Editing a nanobody against a bacterial DUF2630 domain-containing protein

The target is a DUF2630 domain-containing protein from bacteria, with this sequence: MDLDEIITTIVAYEQEREAIYEDSKVTPEEHPRLAFLEAELPKLWDLRRRLEAAKAAGLSNIPVPPPDDPSKMIG

The binder is a nanobody, numbered sequentially along its chain, and it starts as: QVQLVESGGGLAQAGGSLRLSCAASGRTSFKHYYAWFRQPPGKEREFVAAGSWLVGSTYYADSVKGRFTISRDNAKNTVYLQMNSLKPEDTAVYYCAADGKLDPFKPENYDYWGQGTQVTVSS

Computed backbone of the complex, before any changes:
């Protein structure tokens, strides 16, 4: 799991959420894309916090991974 | 080069079940989203289900919620679609997609696609 990819995704999602709210006053129940963003962002932030905490605790050479070996994430 | 190979399609009776598999070869890294799409006869390709490699979230089209389940086996580099309570409306070519980014519901956001597997559901 790449911390840079997580951060990049969070930034993109936050920018899109902001743009939706600036264009209209809608709720997630009325806007499927906004509902998706509001569901994904907390999970991404939680993952980011966990990875950063592990790095600060001296695990910088072994990132706090998803359950799987990063070499199995083909890309 | 990444190759996605679907299997498990075929003929089913209404109310029956099928399990589709999508095996990746070429040592792909599954970035963020993986998905199943389908193309019914004479219609545009439509979203069925997606999952996130990063956070484990899953999403389903309303027409399949409660009947279909997307899953994965990281050790086998394989994605599955369990299809229960099949209906004639589920008849389509089913496509596996990988390395989706940002919007898992749109086919143009996926870098890799399988060749498709036919699912036919008779009444």
């Amino acid at each position: 799991m790449d911390l840079d990819e997580i951060i990049t995704t969070i930034v993109a999602y936050e920018q899109e959420r902001e743009a939706i709210y600036e264009d209209s006053k809608v709720t997630p129940e009325e806007h499927p894309r906004l509902a998706f963003l509001e569901a994904e962002l907390p999970k991404l932030w939680d993952l980011r916090r966990r990875l950063e905490a592990a790095k600060a605790a001296g695990l910088s050479n072994i990132p706090v991974p998803p359950p799987d070996d990063p070499s199995k994430m083909i890309g | 080069q990444v190759q996605l190979v679907e299997s498990g399609g075929g003929l089913a009776q209404a109310g029956g079940s099928l399990r589709l598999s999508c095996a990746a070869s070429g040592r792909t890294s599954f970035k963020h989203y993986y998905a199943w799409f389908r193309q019914p006869p004479g219609k545009e390709r439509e979203f069925v289900a997606a999952g996130s490699w990063l956070v484990g979230s899953t999403y389903y089209a309303d027409s399949v919620k409660g009947r279909f389940t997307i899953s994965r086996d990281n050790a086998k580099n394989t994605v599955y679609l369990q299809m229960n309570s099949l209906k004639p409306e589920d008849t389509a070519v089913y496509y596996c997609a990988a390395d989706g980014k940002l919007d898992p519901f749109k086919p143009e956001n996926y870098d890799y696609w399988g060749q498709g597997t036919q699912v036919t559901v008779s009444s």

The structures and binding effects described here may be plausible, but all are computed and none is measured.

Q: Round 1 edits the binder with Thr28Trp in CDR1 and Val55Leu in CDR2. Thr28 only grazes target Met73, while Val55 rests against target Lys43 and Leu44. Might this variant be expected to bind more poorly?

A: Yes, poorer binding is expected, and the model cannot place the variant reliably. Both side chains grow, so crowding is possible. The starting design remains the current lead.

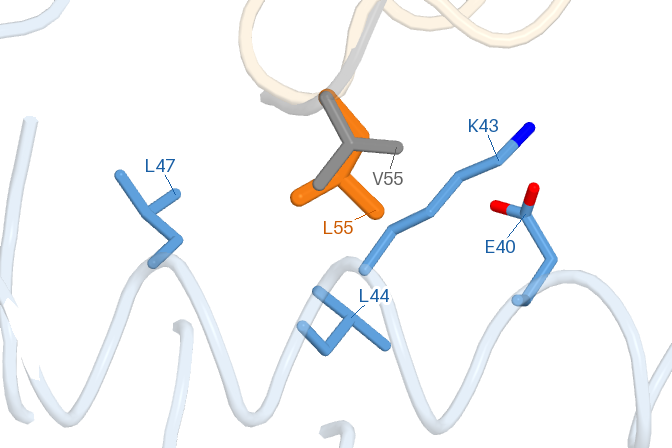
Val55Leu laid onto the starting pose near target Lys43 and Leu44, with the old side chain gray, the new one orange and target residues blue. Throughout, dashed lines are the polar contacts of just the one model drawn; some don't hold up in repeat predictions, and the text doesn't count them.

Q: Round 2 makes Ser29Thr and Tyr33His in CDR1, with Asp99Ser and Leu102Ile in CDR3. Binder Tyr33 hydrogen-bonds to target Tyr13 and Glu40 and leans on Phe36. Binder Leu102 lies against target Ala12 and Tyr13, its backbone bonding to Tyr13 and Arg33. The other two have no steady contact. Could you help me understand the effect on target recognition?

A: Predicted recognition suffers badly, and no dependable pose emerges. Histidine has less reach than tyrosine, and isoleucine branches right beside the backbone, so two well-connected positions may be disturbed at once.

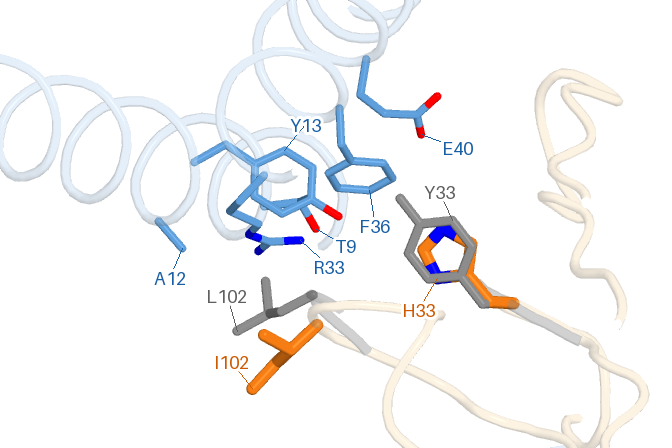
Leu102Ile and Tyr33His laid onto the starting pose, near target Tyr13, Arg33, Phe36 and Glu40.

Q: Round 3 tries Ser29Ile and, in CDR3, Pro104Ile. Binder Ser29 has no lasting contact, while Pro104 sits against target Phe36. In your opinion, does this push affinity up or down?

A: Down, by the prediction, with the binding arrangement uncertain. Proline restrains a loop as well as offering a nonpolar surface, and isoleucine may replace only the surface.

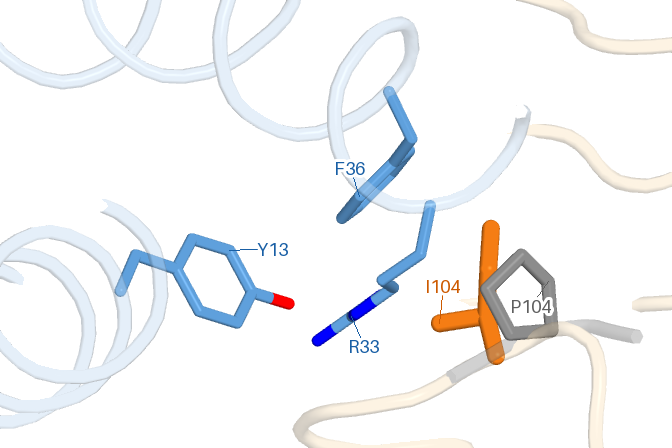
Pro104Ile near target Tyr13, Arg33 and Phe36.

Q: Round 4 pairs Thr28Ile with His32Tyr in CDR1. Binder Thr28 brushes target Met73, and binder His32 lightly touches target Glu5, Thr9, Tyr13 and Glu40. How would the interaction change?

A: It is predicted to weaken, and the model finds no trustworthy pose. Such faint contacts explain little, though tyrosine may need more room than position 32 offers.

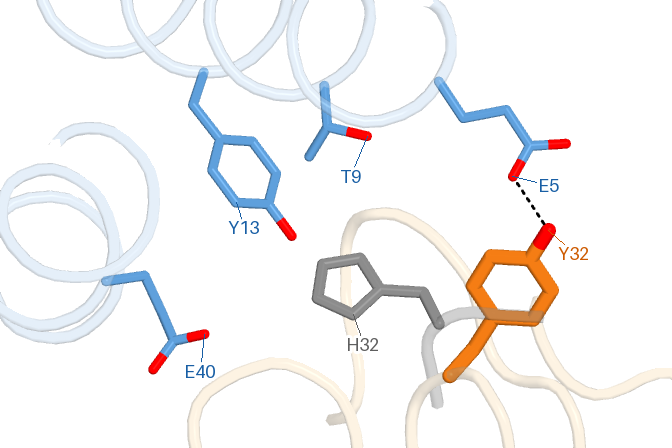
His32Tyr near target Glu5, Thr9, Tyr13 and Glu40.

Q: Round 5 makes Gly26Glu and His32Glu in CDR1. Binder Gly26 skims target Ile74, and binder His32 sits loosely by target Glu5, Thr9, Tyr13 and Glu40. Please excuse the basic question, but what does this do to affinity?

A: It sharply reduces predicted affinity and leaves the pose unresolved. A negative charge near two target glutamates could be repelled, and losing glycine could also strain the loop.

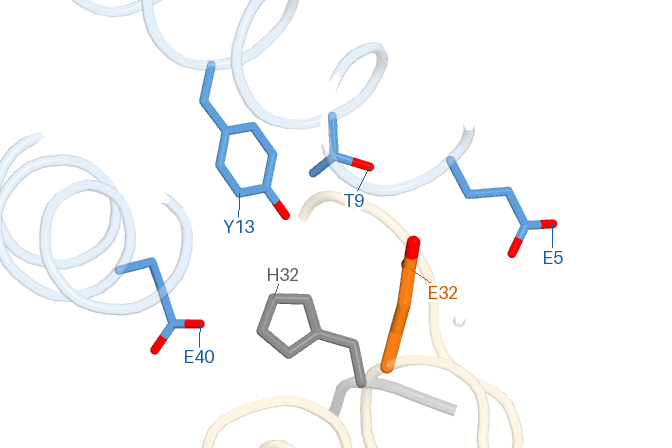
His32Glu near target Glu5, Thr9, Tyr13 and Glu40.

Q: Round 6 tries Thr28Asn and Phe30Pro in CDR1. Binder Thr28 just reaches target Met73, and binder Phe30 has no steady partner. True or false: these edits would boost affinity.

A: False; predicted affinity stays about level. The pose shifts, but neither new residue holds a contact, which suggests this stretch contributes little here. The starting design is still the current lead.

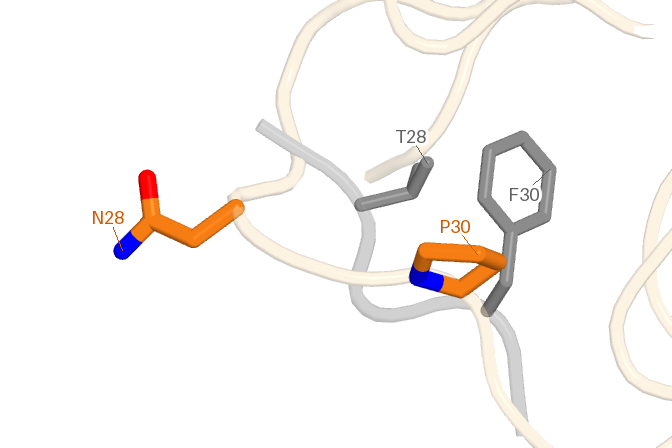
Thr28Asn and Phe30Pro with the old binder laid onto the new pose, and no target residue close enough to draw.

Q: Round 7 makes Lys101Arg, Leu102Phe and Asn109Asp in CDR3. Only binder Leu102 has steady contacts, resting on target Ala12 and Tyr13 and bonding through its backbone to Tyr13 and Arg33. Might poorer binding be expected?

A: No; it is predicted to bind better, and all three edits enter the current lead. Phe102 keeps the backbone bonds and lies against target Thr9 and Tyr13. Arg101 grazes target Thr8 and Tyr13, while Asp109 has no steady partner. As the pose shifts, binder Tyr33 settles against target Glu40, and binder Leu54 against target Leu47. The broad ring at 102 plausibly covers the helix better, though its contribution is not isolated.

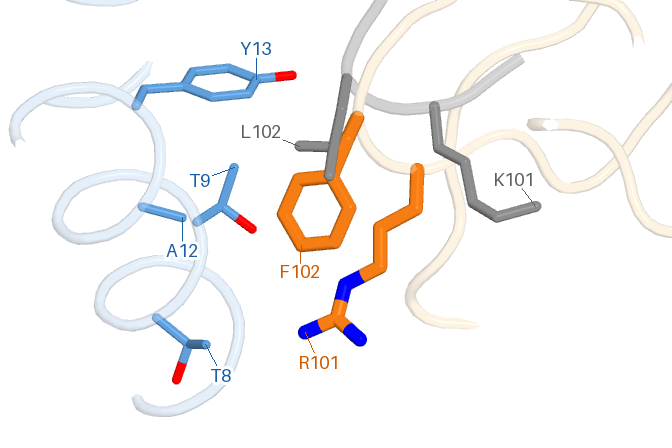
Leu102Phe and Lys101Arg near target Thr8, Thr9, Ala12 and Tyr13.

Q: Round 8 combines Ser57Gly and Tyr59Lys in CDR2 with Pro104Leu and Phe105Ser in CDR3. Binder Ser57 and Tyr59 hydrogen-bond to target Glu40, and Ser57 also meets target Lys43. Binder Tyr59, Pro104 and Phe105 surround target Phe36. I wonder, what happens to recognition?

A: It is predicted to suffer greatly, with no reliable pose. The likely cost is losing two hydroxyls that serve target Glu40 and three rings around target Phe36.

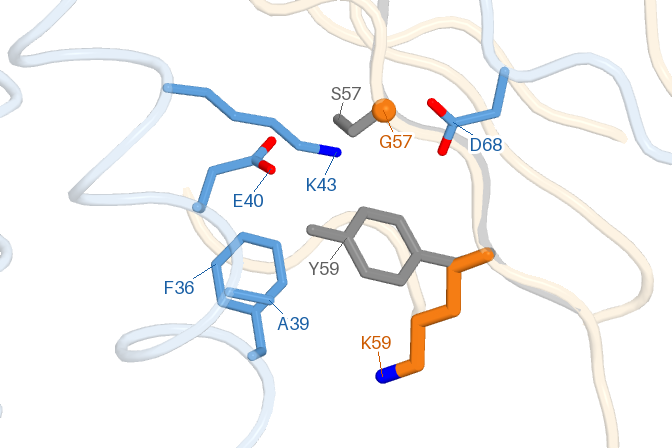
Tyr59Lys and Ser57Gly laid onto the current lead's pose, near target Phe36, Glu40 and Lys43.

Q: Round 9 makes Tyr33Asn, Gly56Asn in CDR2, and Phe105Leu. Binder Tyr33 bonds to target Tyr13 and Glu40, and it shares target Phe36 with binder Phe105. Binder Gly56 forms a backbone-to-backbone hydrogen bond with target Asp68. I'd welcome your view: is affinity pushed up or down?

A: Far down in the prediction, and the pose is unsettled. Removing two aromatic rings probably leaves target Phe36 poorly covered.

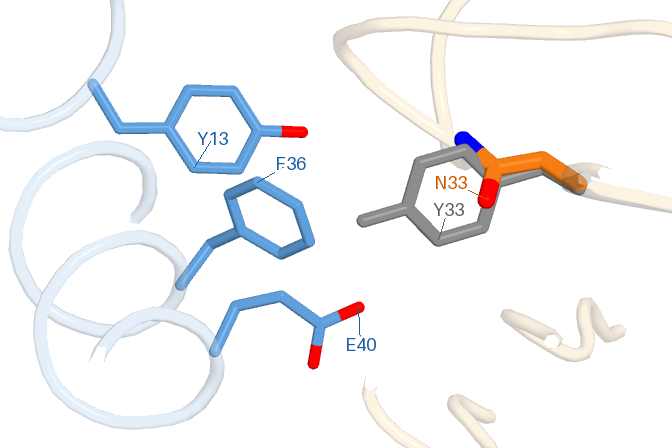
Tyr33Asn laid onto the current lead's pose, near target Tyr13, Phe36 and Glu40.

Q: Round 10 tries Tyr33His, Leu54Ile and Phe102Tyr. Binder Tyr33 engages target Tyr13, Phe36 and Glu40. Binder Leu54, in CDR2, touches target Met1 and Leu47, and binder Phe102 meets target Thr9, Tyr13 and Arg33. How would these edits change the interaction?

A: They are predicted to weaken it. His33 only brushes target Tyr13 and Phe36, and Tyr102 keeps target Tyr13 but loses Thr9 and the backbone bond to Arg33. Ile54 retains both partners. Binder Ser57 now hydrogen-bonds to target Lys43 and binder Arg72 reaches target Pro67, but these apparently cannot offset the losses.

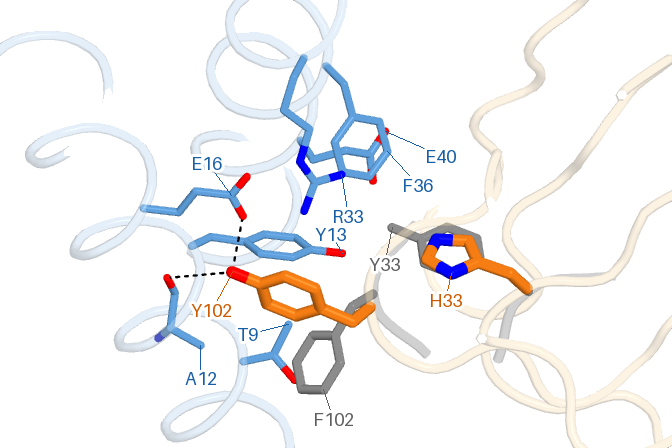
Phe102Tyr and Tyr33His near target Thr9, Tyr13, Arg33 and Phe36.

Q: Round 11 makes Tyr33Phe and Leu54Phe. Binder Tyr33 hydrogen-bonds to target Tyr13 and Glu40 and presses on Phe36 and Glu40, while binder Leu54 contacts target Met1 and Leu47. Forgive a simple question, but what happens to affinity?

A: Predicted affinity is left about the same, so the current lead stands. Phe33 has no hydroxyl to bond with but stays on target Phe36, and Phe54 now meets target Glu5, Ile6 and Leu44. Binder His32 gains target Tyr13, and binder Ser57 bonds to target Lys43. Either the lost hydrogen bonds matter little or the new contacts compensate.

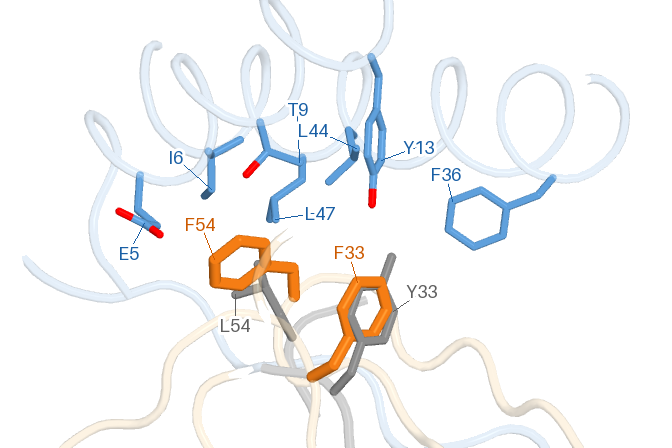
Leu54Phe and Tyr33Phe near target Glu5, Ile6, Phe36 and Leu44.

Q: Round 12 brings Thr58Tyr in CDR2 with Arg101Asn, Asp103Glu and Phe105Ile in CDR3. Binder Thr58 grazes target Asp68, and binder Arg101 target Thr8 and Tyr13. Binder Asp103 forms a salt bridge with target Arg33, and binder Phe105 rests on target Phe36. True or false: affinity would rise.

A: False; predicted affinity falls steeply, and the binder cannot be placed with confidence. Glutamate keeps the charge, but its extra length may misalign the salt bridge, while isoleucine lacks a flat face for target Phe36.

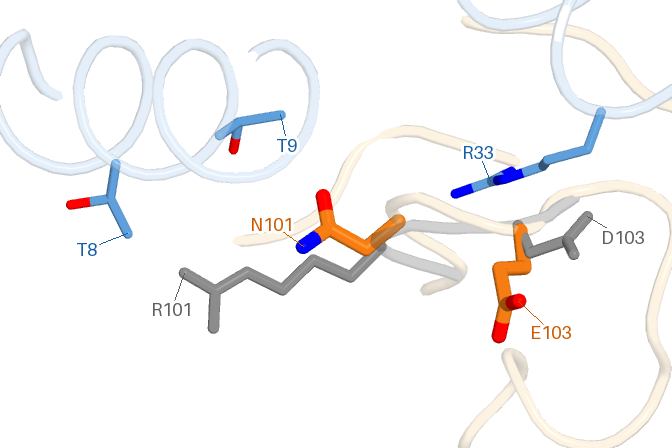
Arg101Asn and Asp103Glu laid onto the current lead's pose, near target Thr8, Thr9 and Arg33.

Q: Round 13 makes Tyr59Leu, Phe102Thr and Asp103Glu. Binder Tyr59 holds target Phe36 and Glu40, binder Phe102 covers target Thr9 and Tyr13, and binder Asp103 pairs with target Arg33. Might this variant bind more poorly?

A: Yes, much poorer binding is expected, with no clear pose. Two rings and the hydroxyl serving target Glu40 disappear, so the longer acid need not be the cause.

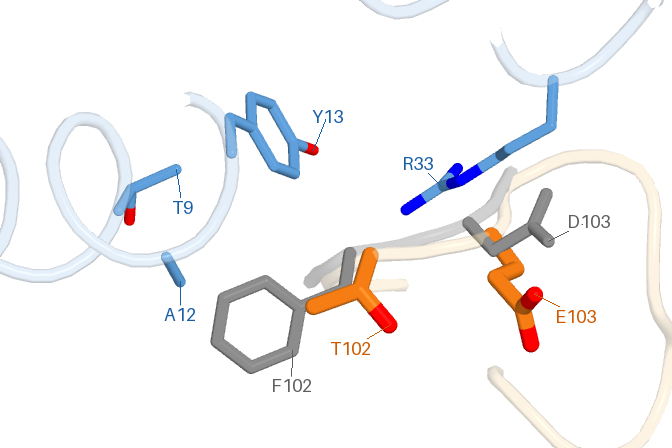
Phe102Thr and Asp103Glu laid onto the current lead's pose, near target Thr9, Tyr13 and Arg33.

Q: Round 14 tries Phe30Arg, Gly56Ser, Ser57Ala and Pro104Gln. In the current lead, binder Phe30 touches target Met1 and Glu5. Binder Gly56 bonds to target Asp68, binder Ser57 to target Glu40, and binder Pro104 lies on target Phe36. Can you help me see how recognition responds?

A: Modelled recognition suffers severely, and the pose is in doubt. Alanine cannot supply serine's hydrogen bond, and replacing glycine and proline may reshape two contact loops.

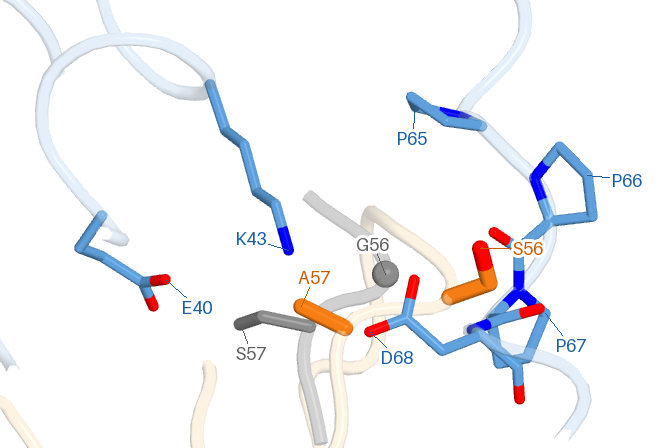
Ser57Ala and Gly56Ser laid onto the current lead's pose, near target Glu40, Lys43 and Asp68.

Q: Round 15 makes Phe30Leu, Leu54Gly, Gly56Thr and Tyr59Trp. Binder Phe30 and Leu54 share target Met1 and also touch target Glu5 and Leu47, respectively. Binder Gly56 bonds to target Asp68, and binder Tyr59 meets target Phe36 and Glu40. Would you say affinity goes up or down?

A: Down by a wide margin, as computed, without a credible pose. Glycine strips away the nonpolar side chain at 54, and tryptophan probably cannot reproduce tyrosine's bond to target Glu40.

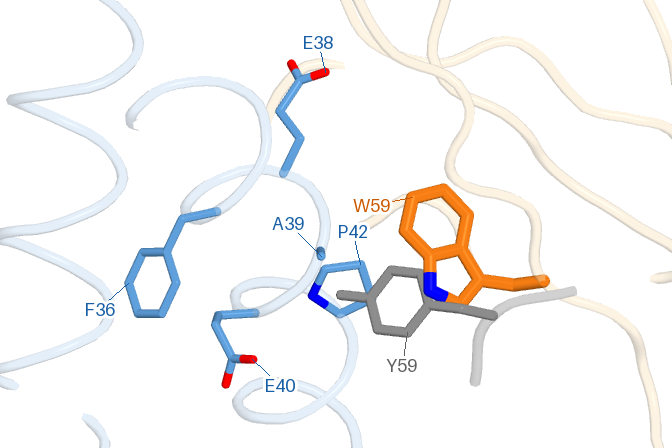
Tyr59Trp near target Phe36, Ala39 and Glu40.

Q: Round 16 combines Phe30His, Val55Leu, Phe102Val and Phe105Gln. Binder Phe30 touches target Met1 and Glu5, and binder Val55 target Lys43 and Leu44. Binder Phe102 covers target Thr9 and Tyr13, and binder Phe105 target Phe36. How would the interaction change?

A: It is expected to weaken greatly, and no stable placement is found. Losing three phenylalanines likely removes too much nonpolar contact, whatever Leu55 does.

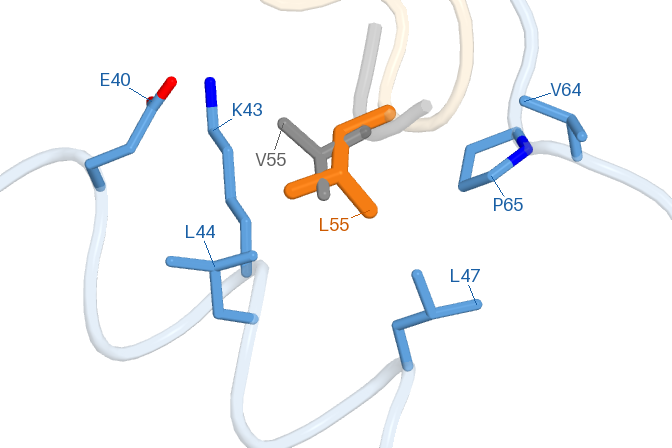
Val55Leu laid onto the current lead's pose, near target Glu40, Lys43, Leu44 and Leu47.

Q: Round 17 makes Tyr33Phe with Trp53Ala, Leu54Phe and Val55Thr in CDR2. Binder Tyr33 engages target Tyr13, Phe36 and Glu40, and binder Trp53 skims target Val64. Binder Leu54 touches target Met1 and Leu47, and binder Val55 target Lys43 and Leu44. A basic question again: what does this do to affinity?

A: It raises predicted affinity, and all four edits join the current lead. Thr55 keeps valine's partners and adds a hydrogen bond to target Glu40. Phe54 spreads across target Met1, Glu5, Ile6 and Leu44, Phe33 stays on target Phe36, and Ala53 grazes target Met1. In the shifted pose, binder Lys31 forms a salt bridge with target Glu5 and binder Ser57 bonds to target Lys43, though binder Phe105 leaves target Phe36.

The two phenylalanine edits alone were about neutral in round 11, which points to Trp53Ala, Val55Thr or both, at least in this company. Threonine has valine's shape plus a hydroxyl, and may restore the bonding to target Glu40 that Phe33 gives up.

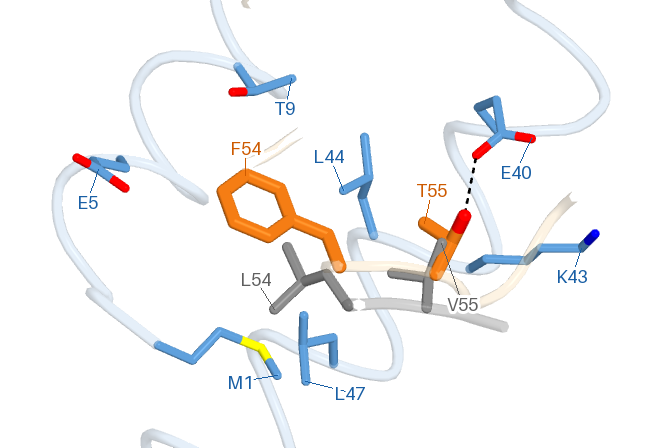
Leu54Phe and Val55Thr near target Met1, Glu5, Glu40, Lys43 and Leu44.

Q: Round 18 tries Phe33Leu, Phe54Lys, Tyr59His and Asp103Ser. Binder Phe33 and Tyr59 flank target Phe36, with Tyr59 also bonding to target Glu40. Binder Phe54 covers target Met1, Glu5, Ile6 and Leu44, and binder Asp103 pairs with target Arg33. True or false: this would boost affinity.

A: False; computed affinity drops heavily, and the pose becomes unreliable. Lysine puts a charge on a largely nonpolar patch, serine cannot form the salt bridge, and target Phe36 probably loses cover.

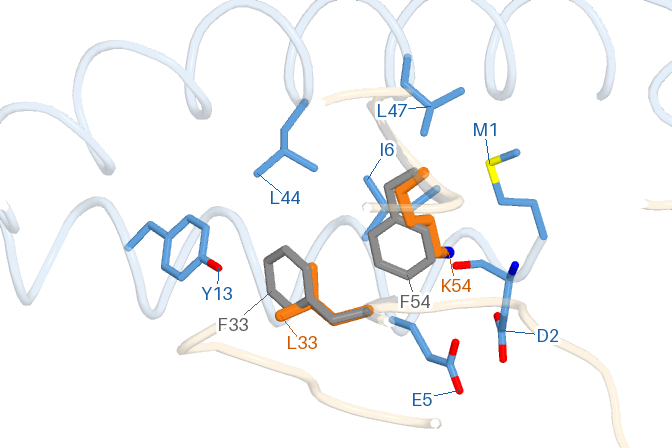
Phe54Lys and Phe33Leu laid onto the current lead's pose, near target Met1, Ile6, Tyr13 and Leu44.

Q: Round 19 makes Phe30Ser and His32Asn in CDR1. Binder Phe30 now has no steady contact, and binder His32 lightly touches target Thr9 and Tyr13. Might this variant be expected to bind more poorly?

A: No; better binding is predicted, and both edits are kept. Ser30 rests against target Asp2, while Asn32 keeps histidine's light contacts. Binder Arg101 takes over the salt bridge with target Glu5 from binder Lys31, and binder Phe105 returns to target Phe36. Smaller polar residues in CDR1 may let CDR3 settle more closely, though the two edits cannot be separated.

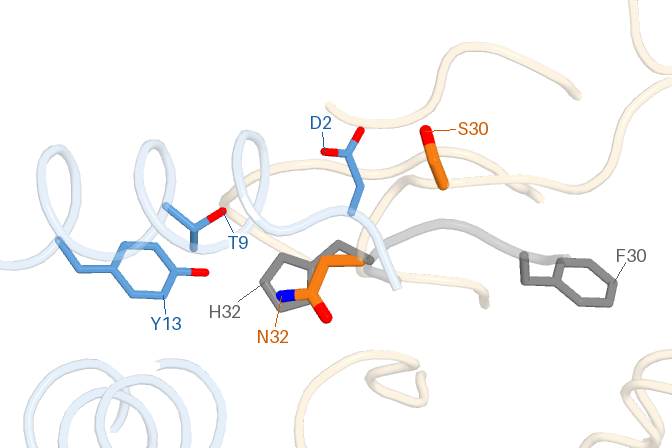
His32Asn and Phe30Ser near target Asp2, Thr9 and Tyr13.

The best design overall carries the edits from rounds 7, 17 and 19. It is predicted to bind far better than the start, with a confidently modelled interface: QVQLVESGGGLAQAGGSLRLSCAASGRTSSKNFYAWFRQPPGKEREFVAAGSAFTGSTYYADSVKGRFTISRDNAKNTVYLQMNSLKPEDTAVYYCAADGRFDPFKPEDYDYWGQGTQVTVSS

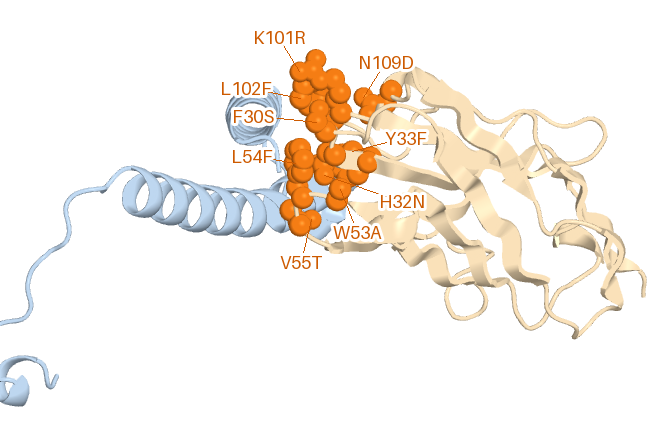
The whole final complex, with the target pale blue, the binder pale orange and side chains that differ from the start as orange spheres.

The predictions favor a binder that covers this target's helices with rings. Binder Phe33, Tyr59, Pro104 and Phe105 surround target Phe36. Binder Phe102 covers target Thr9, Ala12 and Tyr13 while its backbone bonds to Tyr13 and Arg33, and binder Phe54 spans target Met1, Glu5, Ile6, Leu44 and Leu47.

They also favor well-placed partners for the target's charges. Hydroxyls on binder Thr55, Ser57 and Tyr59 serve target Glu40, with Ser57 also bonding to target Lys43. Binder Asp103 pairs with target Arg33, and binder Arg101 with target Glu5. Small polar side chains suit binder positions 30 and 32.

Because edits always came in groups, the cautions are inferences. In the binder, the predictions argue against histidine, asparagine or leucine at 33, tyrosine or glutamate at 32, glycine or lysine at 54, leucine at 55, and isoleucine, valine or threonine at 102. Every variant that replaced binder Gly56, Ser57, Tyr59, Asp103, Pro104 or Phe105 was predicted to bind more poorly, so those are the residues to preserve.